# Side-chain swaps in a minibinder against a Palleronia DUF6314 protein

A tryptophan, with its broad aromatic ring, marks one end of a binding site built mostly from strands. The target is a DUF6314 domain-containing protein from Palleronia, possibly a single domain of it, and the binder is a 71-residue miniprotein. Every structure and change in binding described here comes from computation, with nothing measured in a laboratory.

Target sequence: MTPQLEDFEGAWRLTRIVADRRDTPDANFTGSARFTPDGPVLRYVETGRLEMGETVLEAEQSHLWRMDGNRFRVCFADGRPFHSFDASVLQPEARHDCAPDLYLVRYDFTAWPAWTAEWTVTGPRKDYVATSRYSRPDR

Starting binder: ELRLAGATLVIRYVDADGDERVLRVRVDDVDRIPDYRLVFPPGAEVEVAGLRVRLDTPIEIKRLVRAIETL

Backbone model:
């Protein structure tokens, strides 16, 4: 019962909460995401509003998602590799080493179509957890 | 997130004199800037590694980098 690549298509409501252990305000991001087919890949675009203490900003970013064998492969918008994870598992994990920092993501698809991505980032100057929650928009 | 290593911030803003400015700062060099020096006004636009950001509040450069890293 794992989602297939095409099951991500369309619009998603997105919230993200960043919990930072370095005595900084938590960050809250609220917005939307969309996966749009572009040949064999899905183009992921998210837009939203970040609030961190008194700071407010609006942001937009994008990634590319594709199926590569039995794995989802996620790339930055320019095609450089970002991470990959097992497409046959409901709670896959991926690791990205960007020395001196370590980035670990845990996905959770057990409540599909609601799903989450939890990034744990540690390093000499980084120590935070960012949890993104996705759901289909209400009609 | 991971996209910022080695990246250059491009910040477009209007300074106190009303002049349009473009500032280019490597993310790796931001810690060398004194904390009090660079505050960007609302409406400033930031681009880095495919991430596009528009400020709704004033923000100083080091806090901006931290906020962007959470995206």
């Amino acid at each position: 019962m794992t989602p297939q690549l095409e099951d991500f298509e369309g619009a998603w409501r997105l919230t993200r909460i960043v919990a930072d252990r370095r005595d900084t305000p938590d960050a809250n991001f609220t917005g939307s995401a969309r996966f749009t087919p572009d040949g064999p890949v899905l183009r992921y675009v998210e837009t939203g509003r970040l609030e961190m203490g008194e700071t407010v900003l609006e942001a937009e970013q994008s990634h590319l998602w594709r199926m590569d064998g039995n794995r989802f492969r996620v790339c930055f918008a320019d095609g450089r590799p970002f991470h990959s994870f097992d497409a046959s598992v409901l709670q896959p994990e991926a690791r990205h080493d960007c020395a001196p920092d370590l980035y670990l993501v845990r996905y959770d698809f057990t409540a599909w179509p609601a799903w989450t991505a939890e990034w744990t980032v540690t390093g000499p100057r980084k120590d935070y957890v960012a949890t993104s929650r996705y759901s289909r928009p209400d009609r | 997130e991971l996209r910022l290593a080695g990246a250059t911030l491009v910040i477009r803003y209007v300074d106190a004199d009303g002049d349009e400015r473009v500032l280019r700062v490597r993310v790796d060099d931001v810690d060398r800037i004194p904390d009090y020096r660079l505050v960007f006004p609302p409406g400033a636009e930031v681009e880095v590694a495919g991430l596009r950001v528009r400020l709704d509040t004033p923000i100083e450069i080091k806090r901006l980098v931290r906020a962007i890293e959470t995206l």

Each candidate makes one or more swaps in the template, meaning the best binder so far, and is compared with it. Swaps carry forward only when a candidate becomes the new template.

## 1. Position 56

The binder's loop residue Asp56 pairs its backbone with target Val56 and forms a salt bridge with target Arg49, but lies near the like charge of target Glu58. What does asparagine in place of Asp56 do?

Result: Predicted binding is stronger, and this candidate becomes the template. Asn56 keeps the backbone pairing, loses the salt bridge and hydrogen-bonds to target Glu58. Going neutral removes both an attraction and a repulsion, so the benefit may depend on context, including new hydrogen bonds from binder Leu2 and Arg66.

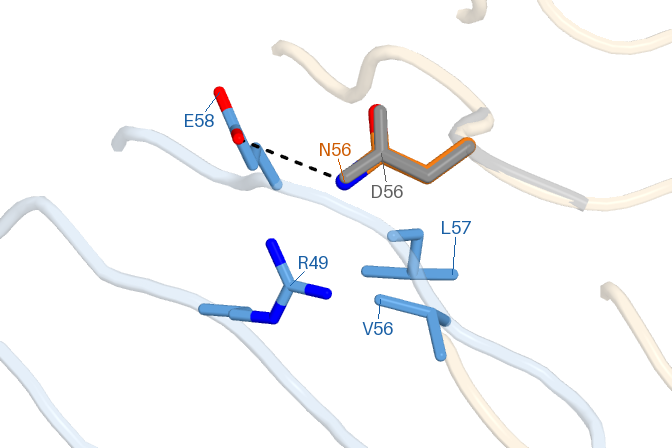
Asparagine (orange) in place of Asp56 (gray), with target Arg49, Val56, Leu57 and Glu58 in blue. In every panel, a dashed line is a polar contact in that particular model; only those that persist from model to model count as bonds in the text.

## 2. Position 1

The binder's first residue, Glu1, rests against target Tyr103 and makes a backbone hydrogen bond to it. How does proline in place of Glu1 fare?

Result: The swap is expected to help and is kept. Pro1 touches target Tyr103 and Trp119, although the hydrogen bond goes and binder Leu2 loses its contacts. A nonpolar ring probably suits this aromatic patch better than a carboxylate does.

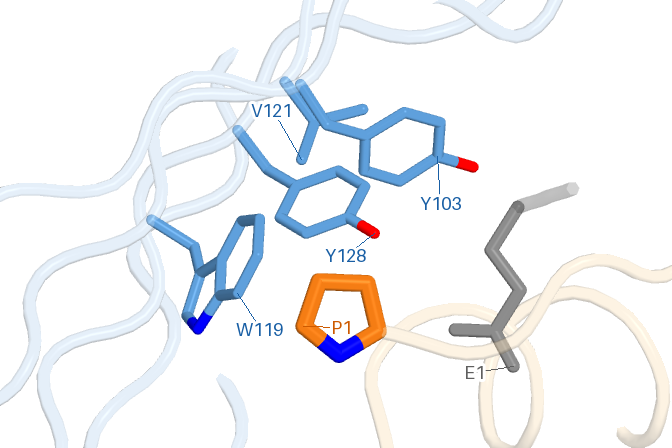
Proline in place of Glu1, with the old binder laid onto the new pose, near target Tyr103, Trp119, Val121 and Tyr128.

## 3. Position 56

Binder Asn56 lies against target Val56 and Glu58, hydrogen-bonding to both. With Pro1 now present, what follows from aspartate in place of Asn56?

Result: Predicted binding is about the same, so Asn56 stays. Aspartate keeps the backbone pairing but again brings its charge near target Glu58. Charge alone therefore seems insufficient to explain the first candidate's gain.

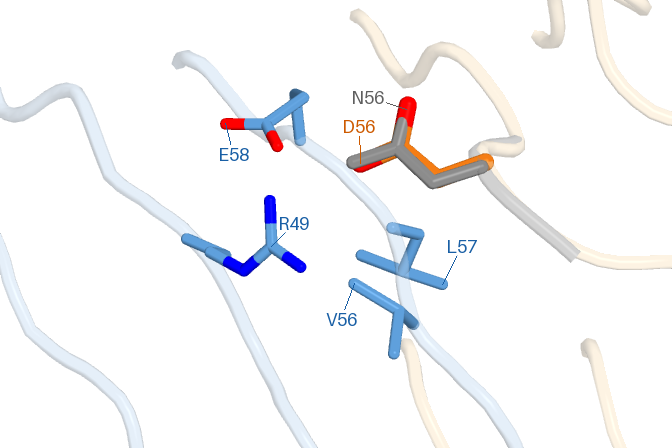
Aspartate in place of Asn56, beside target Arg49, Val56, Leu57 and Glu58.

## 4. Position 69

Glu69, in the binder's second helix, makes a backbone hydrogen bond to target Tyr128. What is the effect of the shorter aspartate in place of Glu69?

Result: Little change in binding is expected, and the template stands. Asp69 keeps that bond, adds another to target Tyr128 and forms a salt bridge with target Lys126. The contacts do not explain why these additions bring no gain.

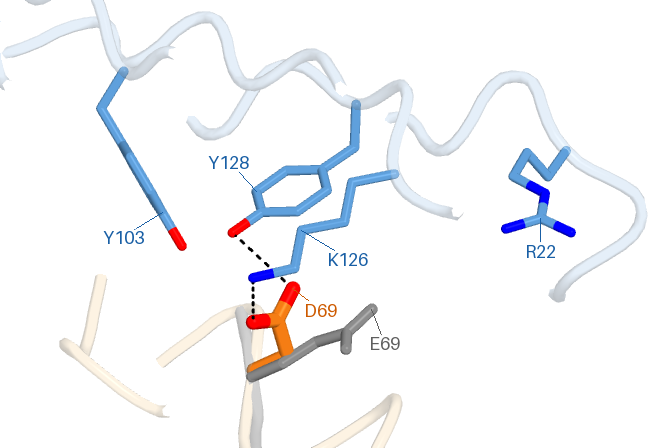
Aspartate in place of Glu69, with target Arg22, Tyr103, Lys126 and Tyr128.

## 5. Positions 3 and 56

Binder Arg3 touches target Cys98 and sits near the like charge of target Arg80, while binder Asn56 bonds to target Val56 and Glu58. What happens with aspartate in place of Arg3 and tyrosine in place of Asn56?

Result: Together they are expected to help, and both enter the template. Asp3 nestles against target Phe76, His96 and Cys98, hydrogen-bonding to the histidine. Tyr56 preserves the asparagine's bonds and also reaches target Arg49, while binder Pro1 gains contact with target Val121 and Tyr128. Relief of charge repulsion and broader aromatic packing are both plausible causes, but neither swap can be credited alone.

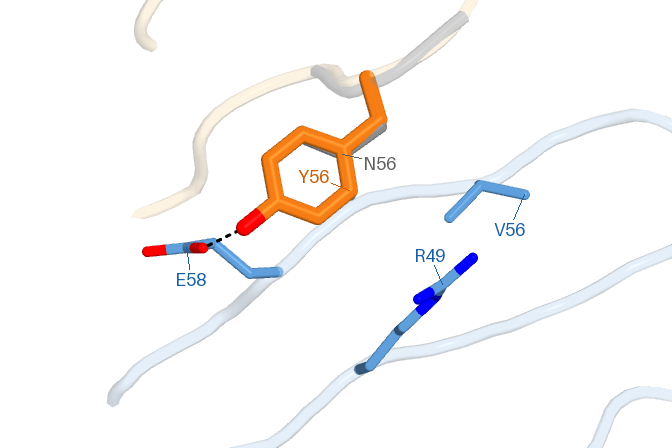
Tyrosine in place of Asn56, with target Arg49, Val56 and Glu58.

## 6. Position 51

Leu51, on the binder's fourth strand, leans against target Gln61. Does isoleucine in place of Leu51 matter?

Result: Predicted binding holds level, and Leu51 remains. Ile51 meets the same glutamine, suggesting that either aliphatic shape fits. Elsewhere, binder Glu69 loses a salt bridge it makes with target Arg22 in the template, without evident cost.

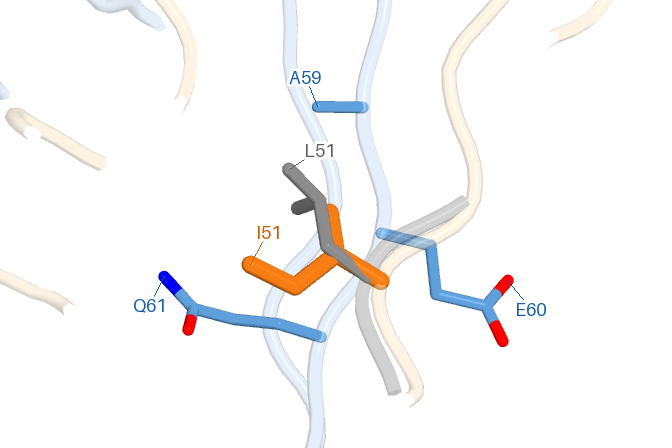
Isoleucine in place of Leu51, near target Ala59, Glu60 and Gln61.

## 7. Position 52

Next along the strand, binder Arg52 pairs backbone to backbone with target Glu60. What about tyrosine in place of Arg52?

Result: The swap is expected to be neutral and is not kept. Tyr52 makes the same backbone bond, which apparently does not require arginine's side chain.

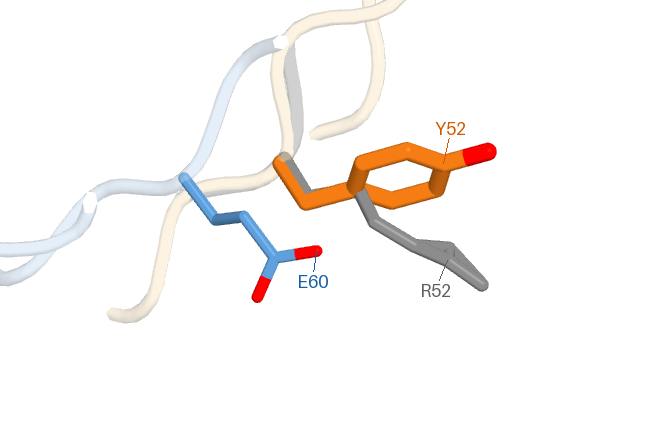
Tyrosine in place of Arg52, opposite target Glu60.

## 8. Positions 51 and 52

Binder Leu51 and Arg52 meet target Gln61 and Glu60, respectively. How does the binder respond to histidine in place of Leu51 plus leucine in place of Arg52?

Result: Predicted binding is far weaker, and both swaps are dropped. Each position retains its partner, though binder Asp3 no longer rests against target His96. That hardly explains so large a loss, and the blame cannot be assigned to either swap.

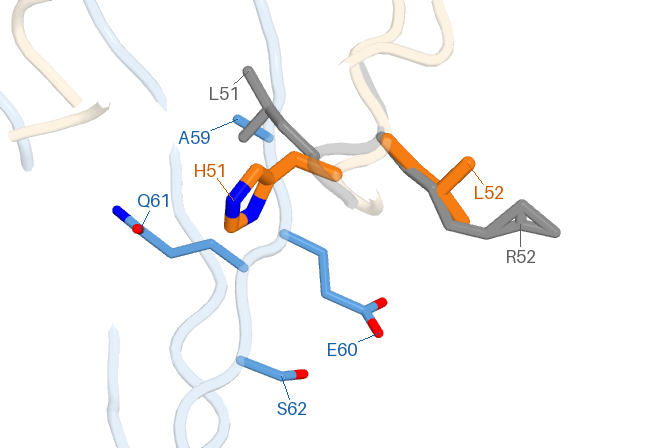
Histidine in place of Leu51 and leucine in place of Arg52, along target Ala59, Glu60, Gln61 and Ser62.

## 9. Positions 59 and 62

The binder's loop residue Ile59 touches target Thr55, whereas Lys62 in its second helix has no lasting target contact. What comes of valine in place of Ile59 and arginine in place of Lys62?

Result: No real difference in binding is predicted, so the template is unchanged. Val59 still reaches the threonine, and Arg62 finds no steady partner. Both swaps conserve the original chemistry, which probably accounts for the tolerance.

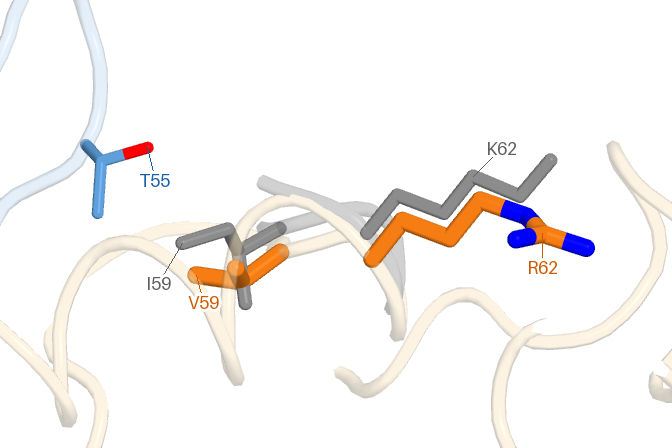
Valine in place of Ile59 and arginine in place of Lys62, with target Thr55.

## 10. Positions 57 and 69

Binder Thr57, in the loop after the fourth strand, holds the backbone of target Val56 through both its own backbone and its hydroxyl. Binder Glu69 engages target Arg22 and Tyr128. What do glycine in place of Thr57 and tyrosine in place of Glu69 do?

Result: This pair is expected to hurt badly and is set aside. Gly57 only grazes target Val56, its hydrogen bonds gone. Tyr69 keeps the backbone bond to target Tyr128 and lies against target Lys126, but the salt bridge is lost. A loosened loop is a plausible cause, though either swap could contribute.

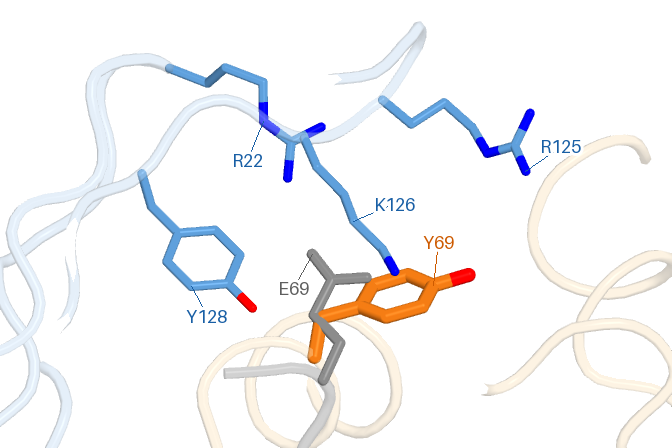
Tyrosine in place of Glu69, among target Arg22, Arg125, Lys126 and Tyr128.

## 11. Positions 52 and 69

Binder Arg52 pairs with the backbone of target Glu60, and binder Glu69 bonds to target Arg22 and Tyr128. What is the outcome of alanine in place of Arg52 with proline in place of Glu69?

Result: Much weaker binding is predicted, so neither swap is kept. The backbone bonds survive, but the salt bridge to target Arg22 disappears and binder Pro1 and Val53 lose some packing. Proline may distort the helix, and alanine favors strands only weakly; this candidate cannot separate those effects.

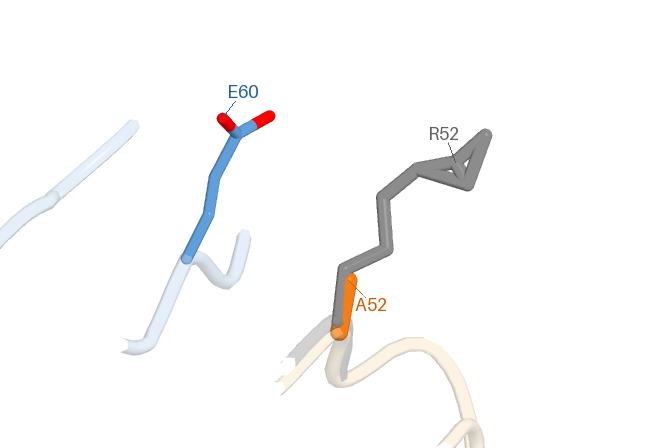
Alanine in place of Arg52, opposite target Glu60.

## 12. Position 31

Asp31, in the binder's first helix, forms a salt bridge with target Arg125. How does glutamine in place of Asp31 compare?

Result: Predicted binding scarcely moves, and Asp31 stays. Gln31 lies against the same arginine and hydrogen-bonds to it, which suggests that the charge pairing is dispensable.

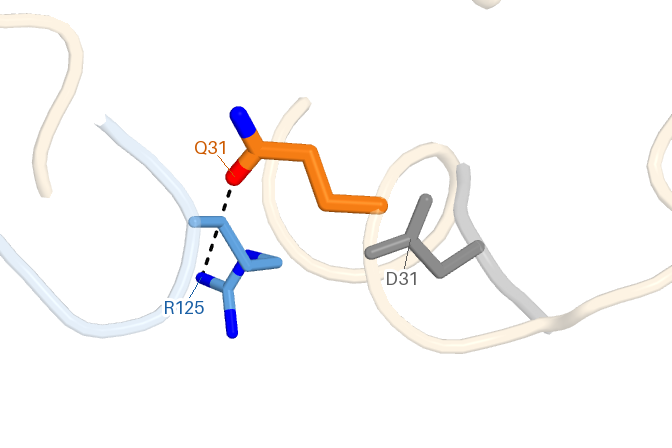
Glutamine in place of Asp31, beside target Arg125.

## 13. Position 53

Val53, in the binder's fourth strand, sits against target Leu57 and Ala59. What does glutamate in place of Val53 bring?

Result: It is expected to hurt severely and is discarded. The binder can no longer be placed reliably on the target, so new contacts cannot be described. Burying a charge against these nonpolar side chains would probably be costly.

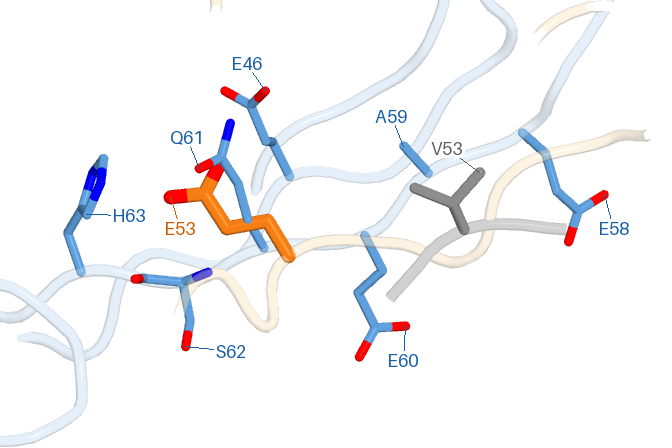
Glutamate in place of Val53, with the variant laid onto the earlier pose, near target Glu46 and the stretch from Glu58 to His63.

## 14. Position 55

Binder Leu55, on the same face of that strand, also contacts target Leu57. How does phenylalanine in place of Leu55 perform?

Result: Predicted binding is weaker, so Leu55 is retained. The ring touches target Thr55 as well as Leu57, but binder Thr57 loses its backbone pairing with target Val56. The added bulk may pry the neighboring backbones apart.

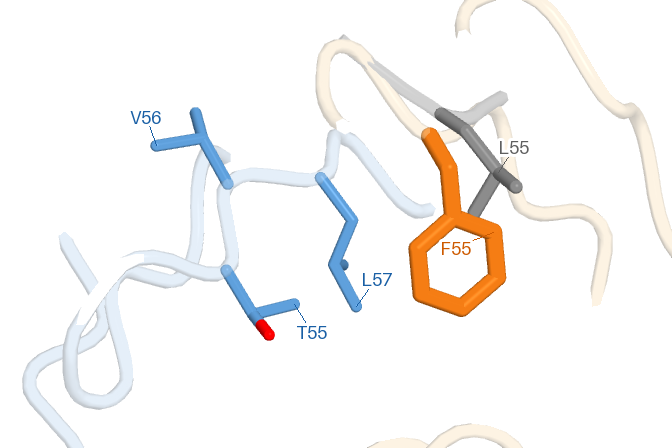
Phenylalanine in place of Leu55, with target Thr55, Val56 and Leu57.

## 15. Position 57

Binder Thr57 lies against target Val56 and hydrogen-bonds to its backbone. What happens with leucine in place of Thr57?

Result: Far weaker binding is predicted, and the template keeps its threonine. Leu57 merely brushes target Glu54 and Val56, without the hydrogen bonds, and the binder's second helix loses packing against target Met52 and Tyr128. Leucine and glycine both lack the hydroxyl, which may be what secures this loop.

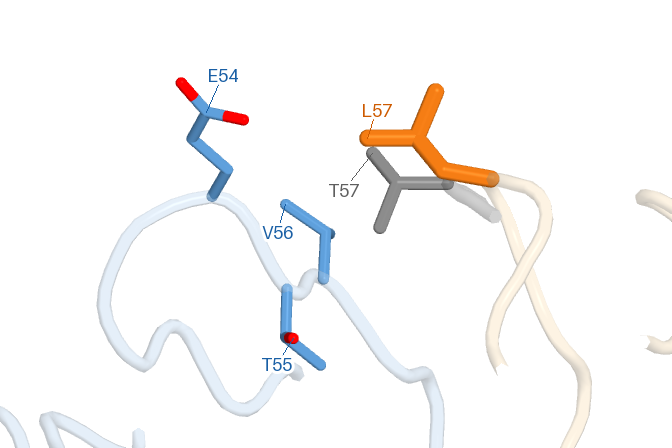
Leucine in place of Thr57, near target Glu54, Thr55 and Val56.

## 16. Position 54

The binder's strand residue Arg54 meets target Glu58 through backbone pairing, packing and a salt bridge. What follows from proline in place of Arg54?

Result: The swap is expected to hurt greatly and is not adopted. No dependable bound arrangement emerges. Proline lacks both a backbone amide hydrogen and a positive charge, so it probably disrupts strand pairing as well as removing the salt bridge.

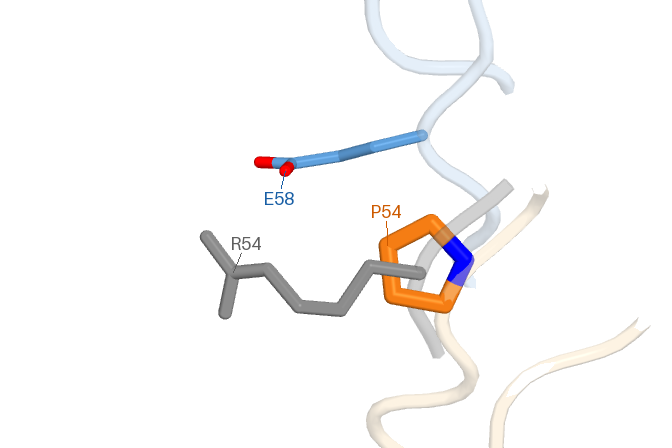
Proline in place of Arg54, with target Glu58.

## 17. Position 14

Val14, in the binder's first strand, makes no persistent contact with the target. What does threonine in place of Val14 do?

Result: Predicted binding is essentially unchanged, as is the template. Thr14 also stays clear of the target, and its similar branched shape probably preserves the strand.

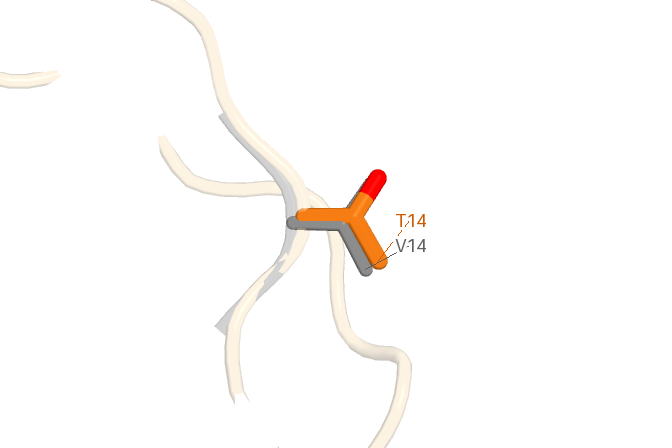
Threonine in place of Val14, with no target residue close enough to draw.

## 18. Positions 31 and 67

Binder Asp31 pairs with target Arg125, and Ala67 in the binder's second helix touches target Met52. What is the effect of serine in place of Asp31 and leucine in place of Ala67?

Result: The pair is expected neither to help nor to hurt, and is left out. Ser31 hardly reaches the arginine. Leu67 contacts target Leu50 and Met52, while binder Arg63 loses touch with that methionine. Gains and losses may cancel, or each may matter little.

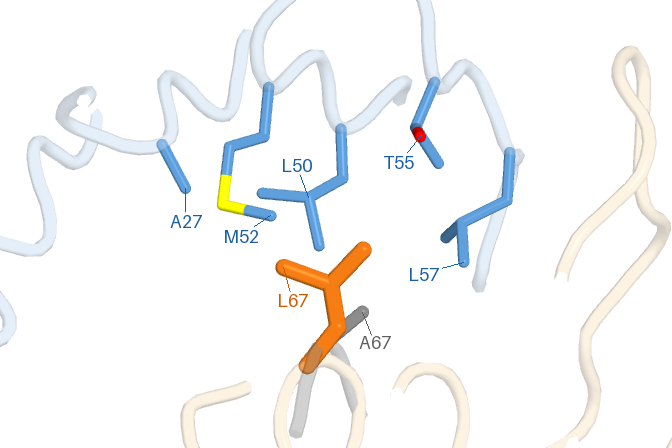
Leucine in place of Ala67, among target Ala27, Leu50, Met52, Thr55 and Leu57.

## The best design and what the target wants

Candidate 5 is the best overall, with proline in place of Glu1, aspartate in place of Arg3 and tyrosine in place of Asp56. Its predicted binding is far stronger than the starting binder's, and its interface is modelled with confidence.

Final binder: PLDLAGATLVIRYVDADGDERVLRVRVDDVDRIPDYRLVFPPGAEVEVAGLRVRLYTPIEIKRLVRAIETL

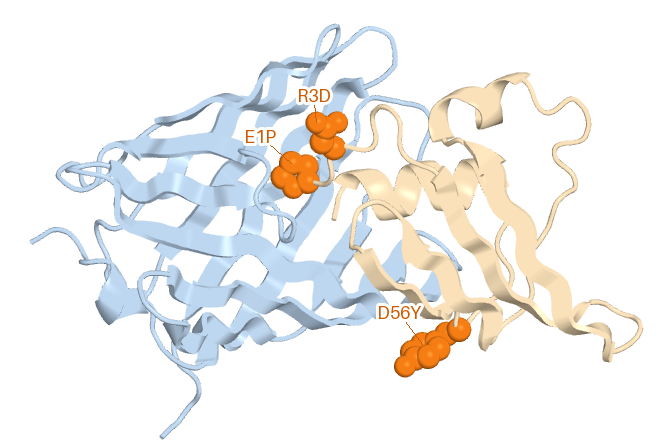
The final complex, with the target in pale blue, the binder in pale orange and side chains that differ from the start as orange spheres.

The predictions favor a binder strand and loop that pair with the backbone of target Val56, Glu58 and Glu60. On the binder, that means a compact nonpolar residue at 53, a residue able to pair its backbone at 54, such as arginine, leucine at 55 and threonine at 57. They also favor proline at binder position 1, against target Tyr103 and Trp119, and the combination of aspartate at binder position 3 with tyrosine at 56. The binder's second helix and final leucine extend the modelled interface over target Met52, Tyr128 and Phe29.

Binder positions 14, 31, 59, 62 and 67 tolerate the swaps tried. Positions 51, 52 and 69 accept certain single swaps but also figure in pairs with much weaker predicted binding. The predictions argue most directly against a negative charge at binder position 53, proline at 54, an aromatic ring at 55 and loss of the threonine at 57.